# Substitutions in an antibody Fv modelled against a pentapeptide repeat-containing protein

The target was a pentapeptide repeat-containing protein from Gammaproteobacteria.

Target sequence: MSLRFPDDPLYQLIRDEKIKEFNQQRESVDSIDFHECDFRGLDLRGLNADGINFDGCYFRATDLRGIDFSKASLDGASLASAQISGCFFPKNINALEVYVSVEKGIRMRGR

Starting Fv, numbered sequentially along each chain: VH: EVQLVQSGAEVKKPGASVKVSCKASGYTKTYSLMYWVRQAPGQGLEWIGEIAPKRGIKNFNEKFKSRATLTVDTSTSTAYLELSSLRSEDTAVYYCARYAPDTYWGQGTLVTVSS VL: DIQMTQSPSSLSASVGDRVTITCKASQNVYSLLAWFQQKPGKAPKGLIYSASSLESGVPSRFSGSGSGTDFTLTISSLQPEDFATYYCQQGEYRTWTFGQGTKVEIK

A model of the two together, with the target as the first chain:
């Protein structure tokens, strides 16, 4: 698994923490695939995560508070030291997987 | 061009504290993880910890957790490492670094702890 | 903590030689492996991120490969400015760790 920093304009909006603009511009795109992207240390609060593929993403020390990931995918993502209070996670990811990932940086397994 | 400029060398006695500053300039994008590394004379690199500048989210190597404090002053774009209860083994060059995915390193700050 | 073991600890080579340095992780670090160069008296300089991606401005004679636990840094044609100590670093787990370093000396 190699971390990606794609030139994709939507990804770059998130890298610049322009979350409101990302939420607006994503409405014109049918699908968003950010698999294995690096988001470490960013403030992503307010992100519309619906339908986004975040499989294998690196969310180390990321502020994710309040994000609804229930309609996203997060298989193999890492949440090391992330702030996750108020998140919803996809049903296929057990809560213990989330906890262990935050505490140890172990990648989450989906079923 | 992003540059990280650190404060000058320090000489401290055992039991004292040191506070090293790292000022960032030339920012063109938000790269939000700053980390600290030290290098004892003749030795390799040792990770101390990290801070996400905007939110102050912190993570430490357990070896340093009880003695290290990481802070950021966003108004001056300056990160700080404070290390307390200094011992002679803490003599090292202390580096700040920023990941983005290119890495940017400060020039290093020599801290000498001697009685 | 994840131990990162580099081989060799030091080597001597001539200008133009192909140099290979290895880094072994004690556990799977996937591809979250970086390589750094450090010259005497200077701060480290990033070369490779994510096992094989060159940082901006790094000469193309540097390349990285591997995944999981076994990684390699290669300098295809050693130049006089390449004498330095090289470090690998894993970024997968909560505590980041570095290899012990490999010193490259130019004959």
């Amino acid at each position: 698994m190699s971390l990606r920093f794609p030139d994709d304009p939507l990804y770059q909006l998130i890298r610049d923490e322009k979350i409101k603009e990302f939420n607006q511009q994503r409405e014109s795109v049918d699908s968003i695939d950010f698999h294995e992207c690096d988001f470490r240390g960013l403030d992503l609060r307010g992100l519309n995560a619906d339908g986004i593929n975040f499989d294998g993403c690196y969310f180390r020390a990321t502020d994710l508070r309040g994000i609804d990931f229930s309609k996203a995918s997060l298989d193999g993502a890492s949440l090391a030291s992330a702030q996750i209070s108020g998140c919803f996670f996809p049903k296929n990811i057990n809560a213990l997987e989330v906890y262990v990932s935050v505490e140890k940086g172990i990648r989450m397994r989906g079923r | 061009e992003v540059q990280l400029v650190q404060s000058g060398a320090e000489v401290k006695k055992p039991g004292a504290s040191v506070k090293v500053s790292c000022k960032a300039s030339g920012y063109t994008k938000t790269y939000s993880l700053m980390y600290w590394v030290r290098q004892a004379p003749g030795q390799g690199l040792e990770w101390i910890g990290e801070i996400a500048p905007k939110r102050g989210i912190k993570n430490f190597n357990e070896k340093f957790k009880s003695r290290a404090t990481l802070t950021v002053d966003t108004s001056t774009s300056t990160a700080y490492l404070e290390l307390s209860s200094l011992r002679s083994e803490d003599t090292a060059v202390y580096y700040c670094a920023r990941y983005a995915p290119d890495t940017y390193w400060g020039q290093g700050t020599l801290v000498t702890v001697s009685s | 903590d994840i131990q990162m073991t580099q081989s060799p600890s030091s080597l001597s080579a001539s200008v133009g030689d192909r140099v290979t340095i290895t880094c072994k992780a004690s556990q799977n670090v996937y591809s979250l492996l970086a390589w750094f160069q450090q010259k005497p008296g200077k701060a480290p300089k990033g070369l490779i991120y994510s096992a094989s991606s060159l940082e901006s401005g790094v000469p193309s004679r540097f390349s990285g490969s591997g995944s999981g636990t076994d990684f390699t840094l290669t300098i295809s044609s050693l130049q006089p400015e390449d004498f330095a100590t090289y470090y690998c670093q894993q970024g997968e787990y909560r505590t980041w760790t570095f290899g012990q370093g490999t010193k490259v000396e130019i004959k």

All structures and binding effects described here were computed rather than measured, and experiments might show otherwise.

## VH A100G

The A100G substitution in CDR-H3 was expected to leave affinity essentially unchanged. VH Ala100 had no persistent contact with the target, and glycine only grazed target Phe5, so the methyl group apparently contributed little. Although VH Lys29 gained contact with target Asp16, the starting design remained the running best.

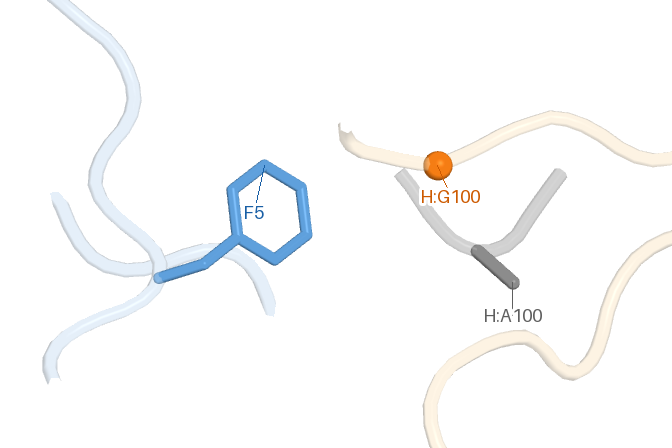
VH A100G beside target Phe5, with the old side chain in gray, the new one in orange and target residues in blue. These views use one predicted model apiece and draw its polar contacts as dashes; only those that persist from model to model count as bonds in the text.

## VH I57T

With I57T in CDR-H2, the modelled interface neither improved nor deteriorated. VH Ile57 lay against target Ala61, Asp63 and Gln83. The smaller threonine kept the Ala61 contact and hydrogen-bonded to Gln83, perhaps offsetting the lost packing. It was not retained.

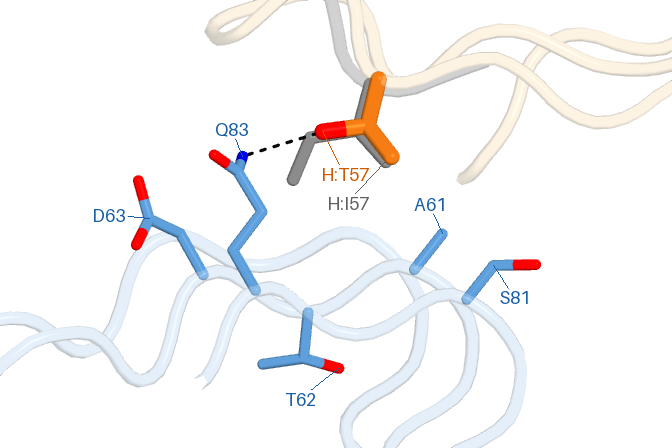
VH I57T with target Ala61, Thr62, Asp63, Ser81 and Gln83.

## VH N59R and VL S31N

Combining N59R in CDR-H2 with S31N in CDR-L1 was expected to reduce affinity greatly, and the mutant was discarded. VH Asn59 had rested against target Ser81, while VL Ser31 had hydrogen-bonded to the backbone of target Met1. The mutant could not be placed reliably on the target, so its contacts offered no explanation.

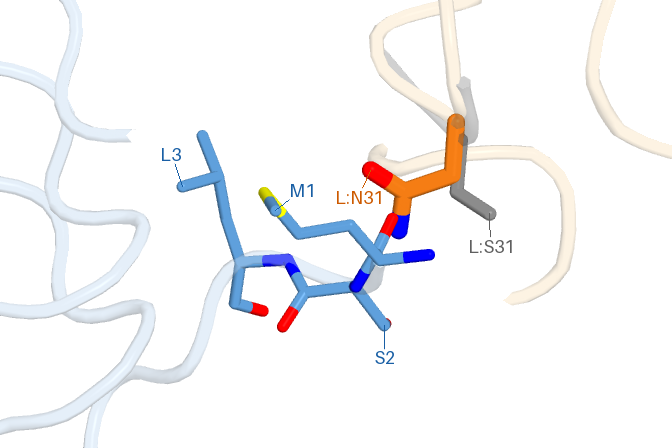
VL S31N with target Met1, Ser2 and Leu3.

## VL S31N

On its own, S31N made little difference to predicted affinity and was not kept. Asparagine preserved hydrogen bonding to the target's Met1 backbone and reached Ser2, although the backbone-to-backbone bond disappeared. This tolerance implicated VH N59R, alone or in combination, in the preceding loss. A long, cationic arginine may fit poorly near target Ser81 and Arg60.

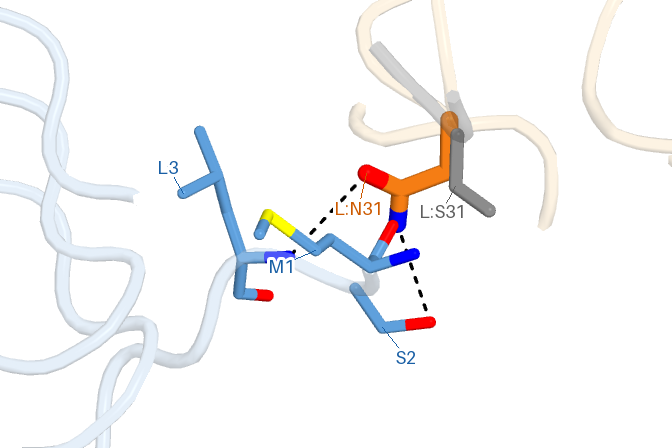
VL S31N as a single substitution, with target Met1, Ser2 and Leu3.

## VH Y99H and VL Y49W

The modelled interface held steady when Y99H in CDR-H3 accompanied the framework substitution Y49W. VH Tyr99 had contacted target Phe5 and Arg40, whereas histidine left Phe5 and hydrogen-bonded to Arg40. The larger tryptophan at VL 49 kept tyrosine's contact with Phe5 and extended to target Leu3. Gains and losses may have balanced, and neither substitution was carried forward.

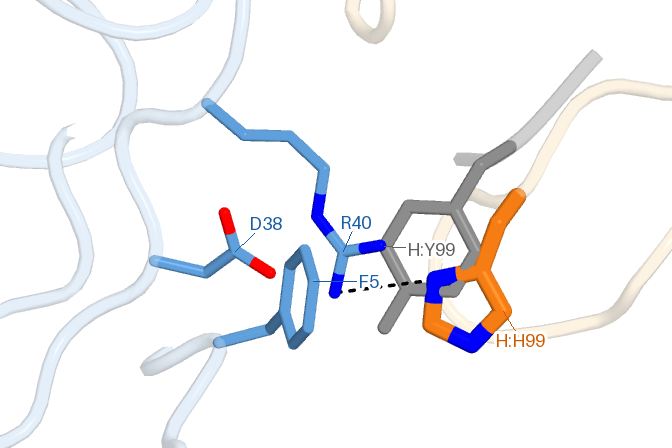
VH Y99H with target Phe5, Asp38 and Arg40.

## VL Y30T

No appreciable change in affinity was predicted for Y30T in CDR-L1. VL Tyr30 had leaned against target Met1 and Arg107, while threonine merely brushed Arg107. The aromatic ring therefore seemed dispensable, but the running best stayed the same.

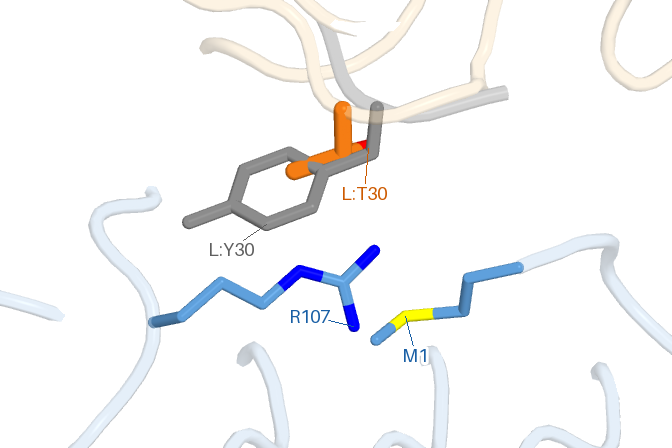
VL Y30T with target Met1 and Arg107.

## VL S50F and VL Y93E

The modelled interface deteriorated with S50F in CDR-L2 and Y93E in CDR-L3, and both were dropped. Phenylalanine pressed against target Leu3 and Asp38, where serine had only skimmed Ser2 and Leu3. VL Glu93 preserved the backbone hydrogen bond to target Arg60. Elsewhere, VH Asn59 lost target Ser81 and VL Arg94 lost its salt bridge to target Glu103, suggesting a wider shift that could not be assigned to either substitution.

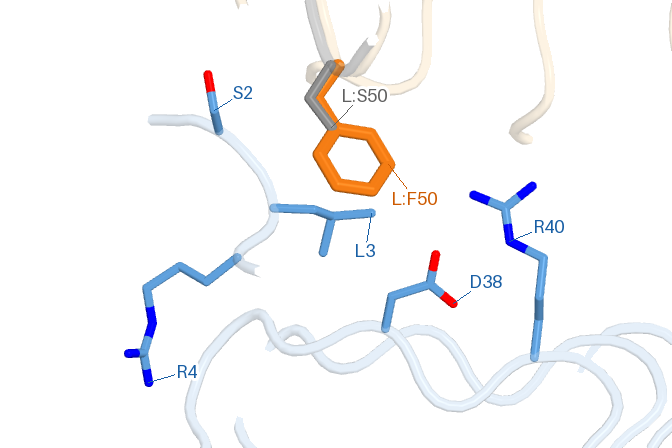
VL S50F with target Ser2, Leu3, Arg4, Asp38 and Arg40.

## VH R55K

Predicted affinity was largely indifferent to R55K in CDR-H2, which was not adopted. Like arginine, lysine lay against target Asp43 and Arg45. It gave up the salt bridge to target Asp63 but also escaped the nearby positive charge of Arg65, so attraction and repulsion may have fallen together.

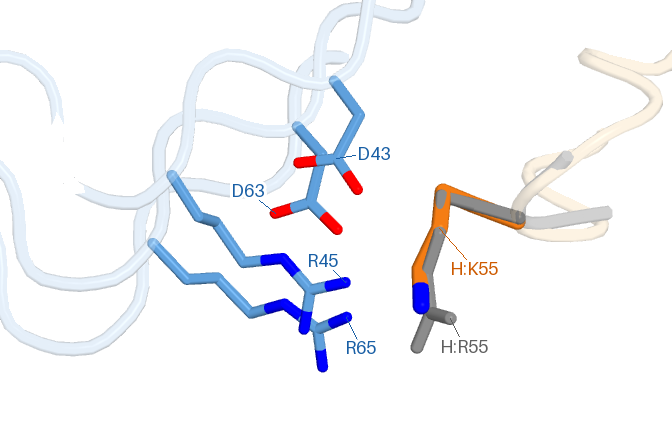
VH R55K with target Asp43, Arg45, Asp63 and Arg65.

## VH E50Y and VH P101M

Together, E50Y in CDR-H2 and P101M in CDR-H3 were expected to reduce affinity, leaving the running best unchanged. Tyrosine replaced the salt bridge between VH Glu50 and target Arg60 with hydrogen bonds to Arg60 and Ser81. Methionine, like proline, contacted target Phe5. VH Leu33, Ala52 and Asn59 lost contacts with target Arg40, Gly41 and Ser81, respectively. Removal of the charge pair was a plausible cause, but so was the loss of proline's rigidity.

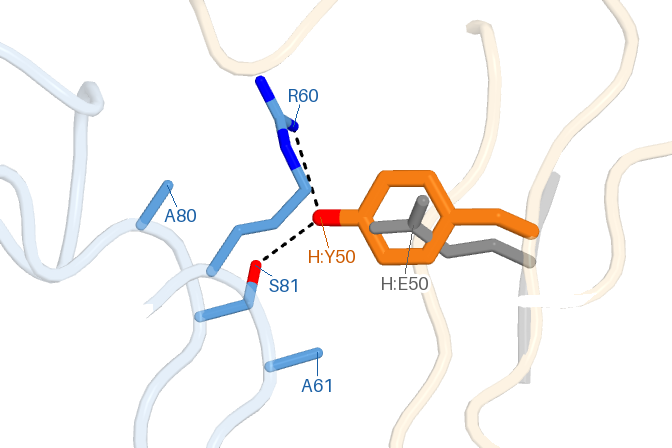
VH E50Y with target Arg60, Ala61, Ala80 and Ser81.

## VL W96I

The W96I substitution in CDR-L3 was expected to enhance affinity, and this mutant became the running best. Both tryptophan and isoleucine lay against target Arg60, but with isoleucine present VH Leu33 also reached that arginine. The smaller hydrophobic side chain may have let Arg60 settle more snugly between the two antibody chains.

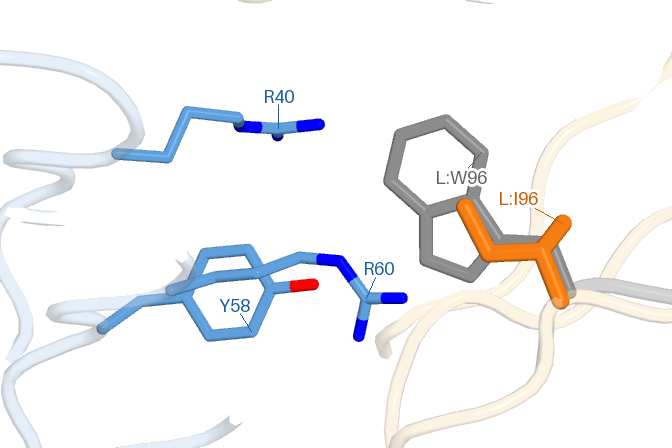
VL W96I with target Arg40, Tyr58 and Arg60.

## VL Y30N and VL R94V

Adding Y30N in CDR-L1 and R94V in CDR-L3 improved the modelled interface, and both entered the running best. Asparagine relinquished most of tyrosine's contact with target Met1 and Arg107, while VL Ser31 and Ser50 gained contact with target Met1 and Ser2, respectively.

Valine lost the hydrogen bond to target Ser81 and the salt bridge to Glu103 that VL Arg94 had made. It kept the backbone hydrogen bonds to target Arg60 and Lys104, still lay against Lys104, and newly met Ala80. A compact, uncharged residue may suit these basic surroundings, although neither substitution was tested alone.

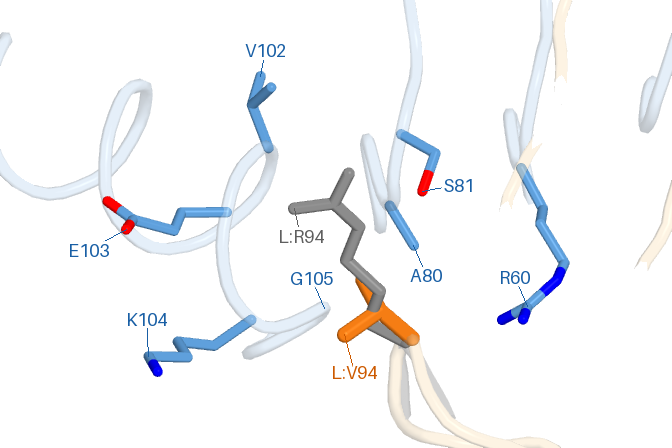
VL R94V with target Arg60, Ala80, Ser81, Val102, Glu103, Lys104 and Gly105.

## VH Y31V

Y31V in CDR-H1 left the modelled interface about as favorable as before and was set aside. Neither tyrosine nor valine engaged the target consistently, and a new hydrogen bond from VH Tyr99 to target Arg40 brought no evident benefit.

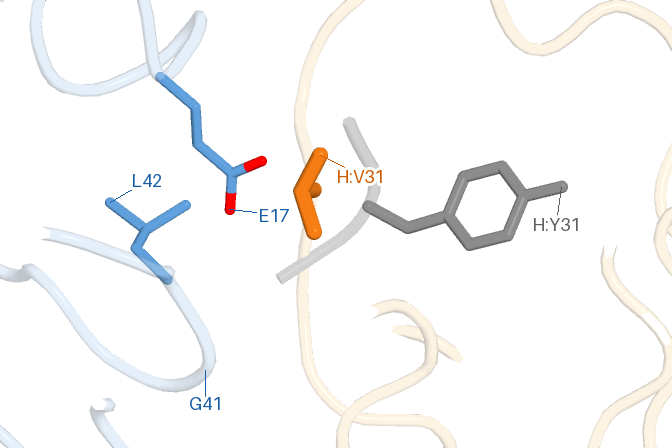
VH Y31V with target Glu17, Gly41 and Leu42.

## VL G91D

An enhancement of affinity was predicted for G91D in CDR-L3, which joined the running best. VL Gly91 had offered only a backbone hydrogen bond to target Tyr58. Aspartate preserved it, added a backbone bond to target Arg60 and formed a salt bridge with Arg40. The gain probably came from placing a short acidic side chain beside these arginines without disrupting the loop's backbone bonding.

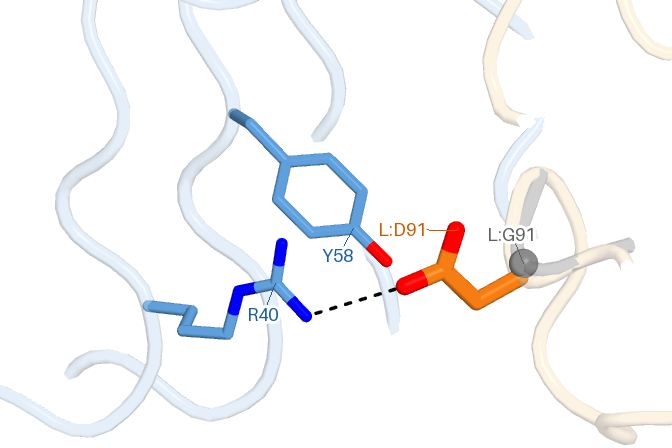
VL G91D with target Arg40 and Tyr58.

## VH K54L and VH Y99F

The mutant carrying K54L in CDR-H2 and Y99F in CDR-H3 roughly matched the running best in predicted affinity and did not replace it. Leucine abolished the salt bridge from VH Lys54 to target Glu17 and scarcely reached that residue. Phenylalanine, like tyrosine in this background, had only marginal contact with target Arg40. Unless the substitutions compensated for each other, the Glu17 bridge was worth little.

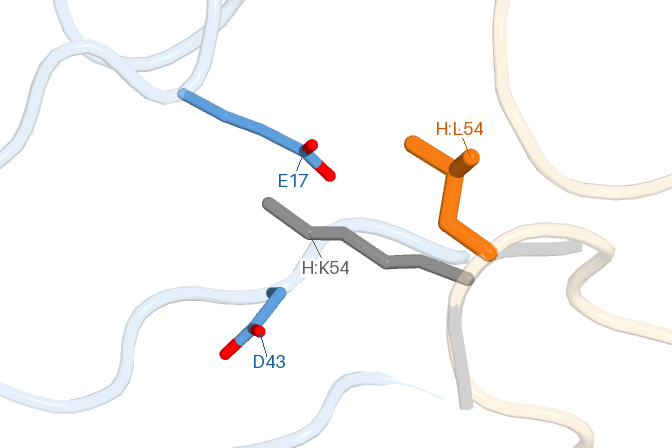
VH K54L with target Glu17 and Asp43.

## VH Y31K

Affinity was expected to stay much the same with Y31K, which was not retained. VH Tyr31 now lightly touched target Glu17 and Leu42. Lysine rested against Glu17 without forming a salt bridge, again suggesting little to gain at this CDR-H1 position.

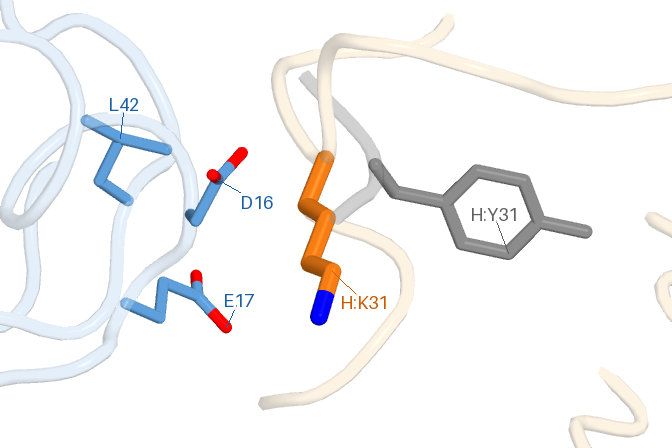
VH Y31K with target Asp16, Glu17 and Leu42.

## VL S31R and VL E92W

The modelled interface deteriorated sharply with S31R in CDR-L1 and E92W in CDR-L3, and neither was kept. Arginine turned a faint contact with target Met1 into packing and a hydrogen bond to its backbone. Tryptophan lay against target Ile106 and Arg107 but removed the salt bridge from VL Glu92 to Arg107. VH Asn59 also lost target Ser81. Both substitutions added bulk and made the binder more positive against a basic surface, so either could have contributed.

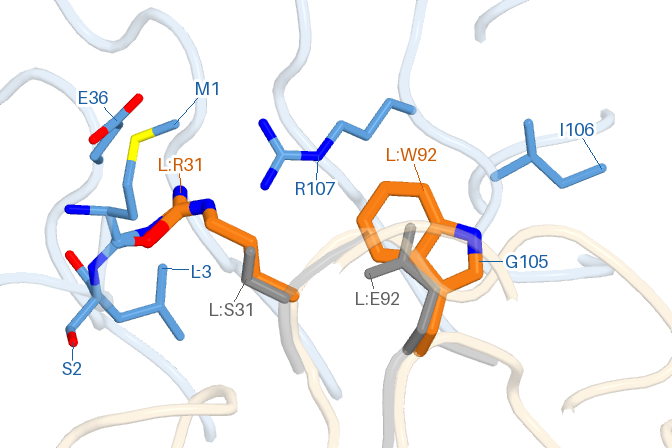
VL E92W and S31R with target Met1, Ser2, Leu3, Glu36, Gly105, Ile106 and Arg107.

## VH Y35R and VL S53G

Reduced affinity was predicted for Y35R in CDR-H1 paired with S53G in CDR-L2, so the running best stood. VH Tyr35 had hydrogen-bonded to target Arg40, whereas arginine brought positive charge close to both Arg40 and Arg60. Glycine removed the hydrogen bond from VL Ser53 to target Ser2, although VL Ser52 supplied a replacement. Repulsion seemed the likelier explanation, but the two effects were not separated.

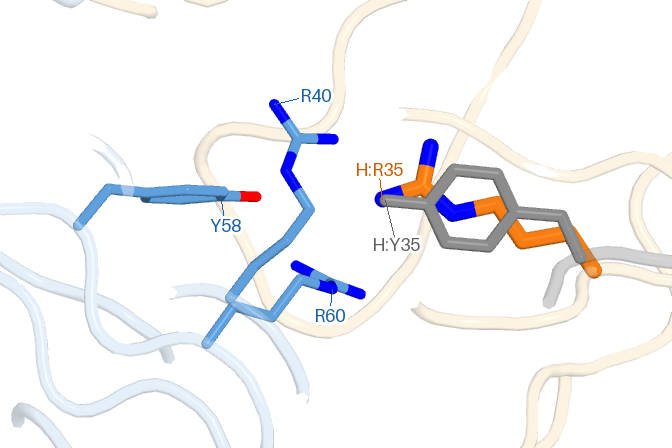
VH Y35R with target Arg40, Tyr58 and Arg60.

## VH Y31F and VH Y99G

Pairing Y31F in CDR-H1 with Y99G in CDR-H3 had no clear effect on predicted affinity, and the pair was not adopted. The slight contacts of VH Tyr31 with target Glu17 and Leu42, and of VH Tyr99 with target Arg40, faded. VL Glu92 also stopped packing against target Arg107. In keeping with earlier mutants, neither tyrosine appeared essential.

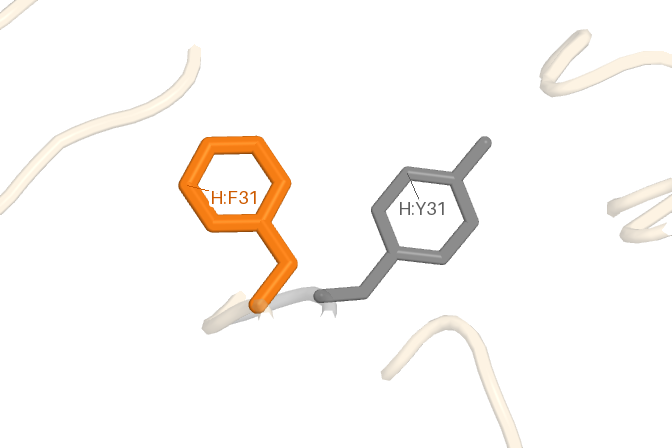
VH Y31F, with no target residue close enough to be drawn.

## The design with VL Y30N, G91D, R94V and W96I

The best design overall carried these four VL substitutions and an unchanged VH. Its interface was modelled with confidence, and it was expected to enhance affinity greatly relative to the starting Fv.

Final sequence: VH: EVQLVQSGAEVKKPGASVKVSCKASGYTKTYSLMYWVRQAPGQGLEWIGEIAPKRGIKNFNEKFKSRATLTVDTSTSTAYLELSSLRSEDTAVYYCARYAPDTYWGQGTLVTVSS VL: DIQMTQSPSSLSASVGDRVTITCKASQNVNSLLAWFQQKPGKAPKGLIYSASSLESGVPSRFSGSGSGTDFTLTISSLQPEDFATYYCQQDEYVTITFGQGTKVEIK

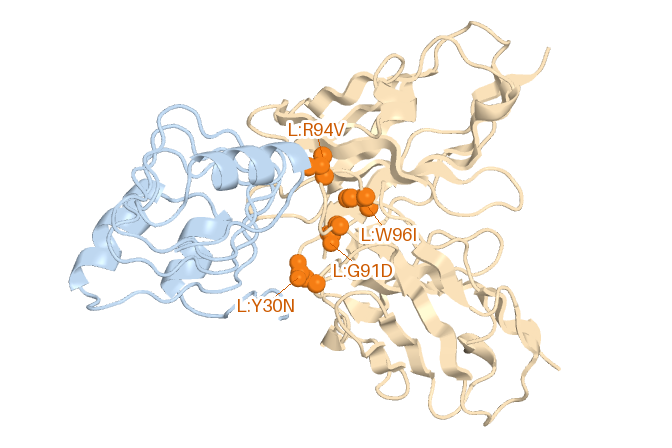
The whole final complex, with the target in pale blue, the binder in pale orange and side chains that differ from the start as orange spheres.

## What the predictions favored against this target

The interface centered on target Arg40 and Arg60. The predictions favored a short acid at VL 91 to pair with Arg40, and isoleucine over tryptophan at VL 96 beside Arg60. They also supported retaining the acids at VH 50 and VL 92, which paired with target Arg60 and Arg107, and the hydrogen-bonding tyrosine at VH 35, although these were altered only in double mutants. Compact, neutral residues at VL 30 and 94 were favored jointly.

The CDR-L3 backbone bonded to target Tyr58, Arg60 and Lys104. Nonpolar support came from VH Leu33 against the central arginines, VL Leu32 against target Leu3 and Tyr58, and VH Pro101 and VL Tyr49 against target Phe5. VH 31, 54, 55, 57, 99 and 100 tolerated the substitutions tried without predicted gain.

The main thing to avoid was added positive charge or bulk facing the target's basic surface. Mutants that introduced arginine at VH 35, VH 59 or VL 31, removed the acid at VH 50 or VL 92, or combined VL S50F with Y93E all had lower predicted affinity, though each involved two substitutions. Overall, the predictions favored well-placed acids and modestly sized hydrophobic side chains around the target's arginines, with the CDR-L3 backbone bonds intact.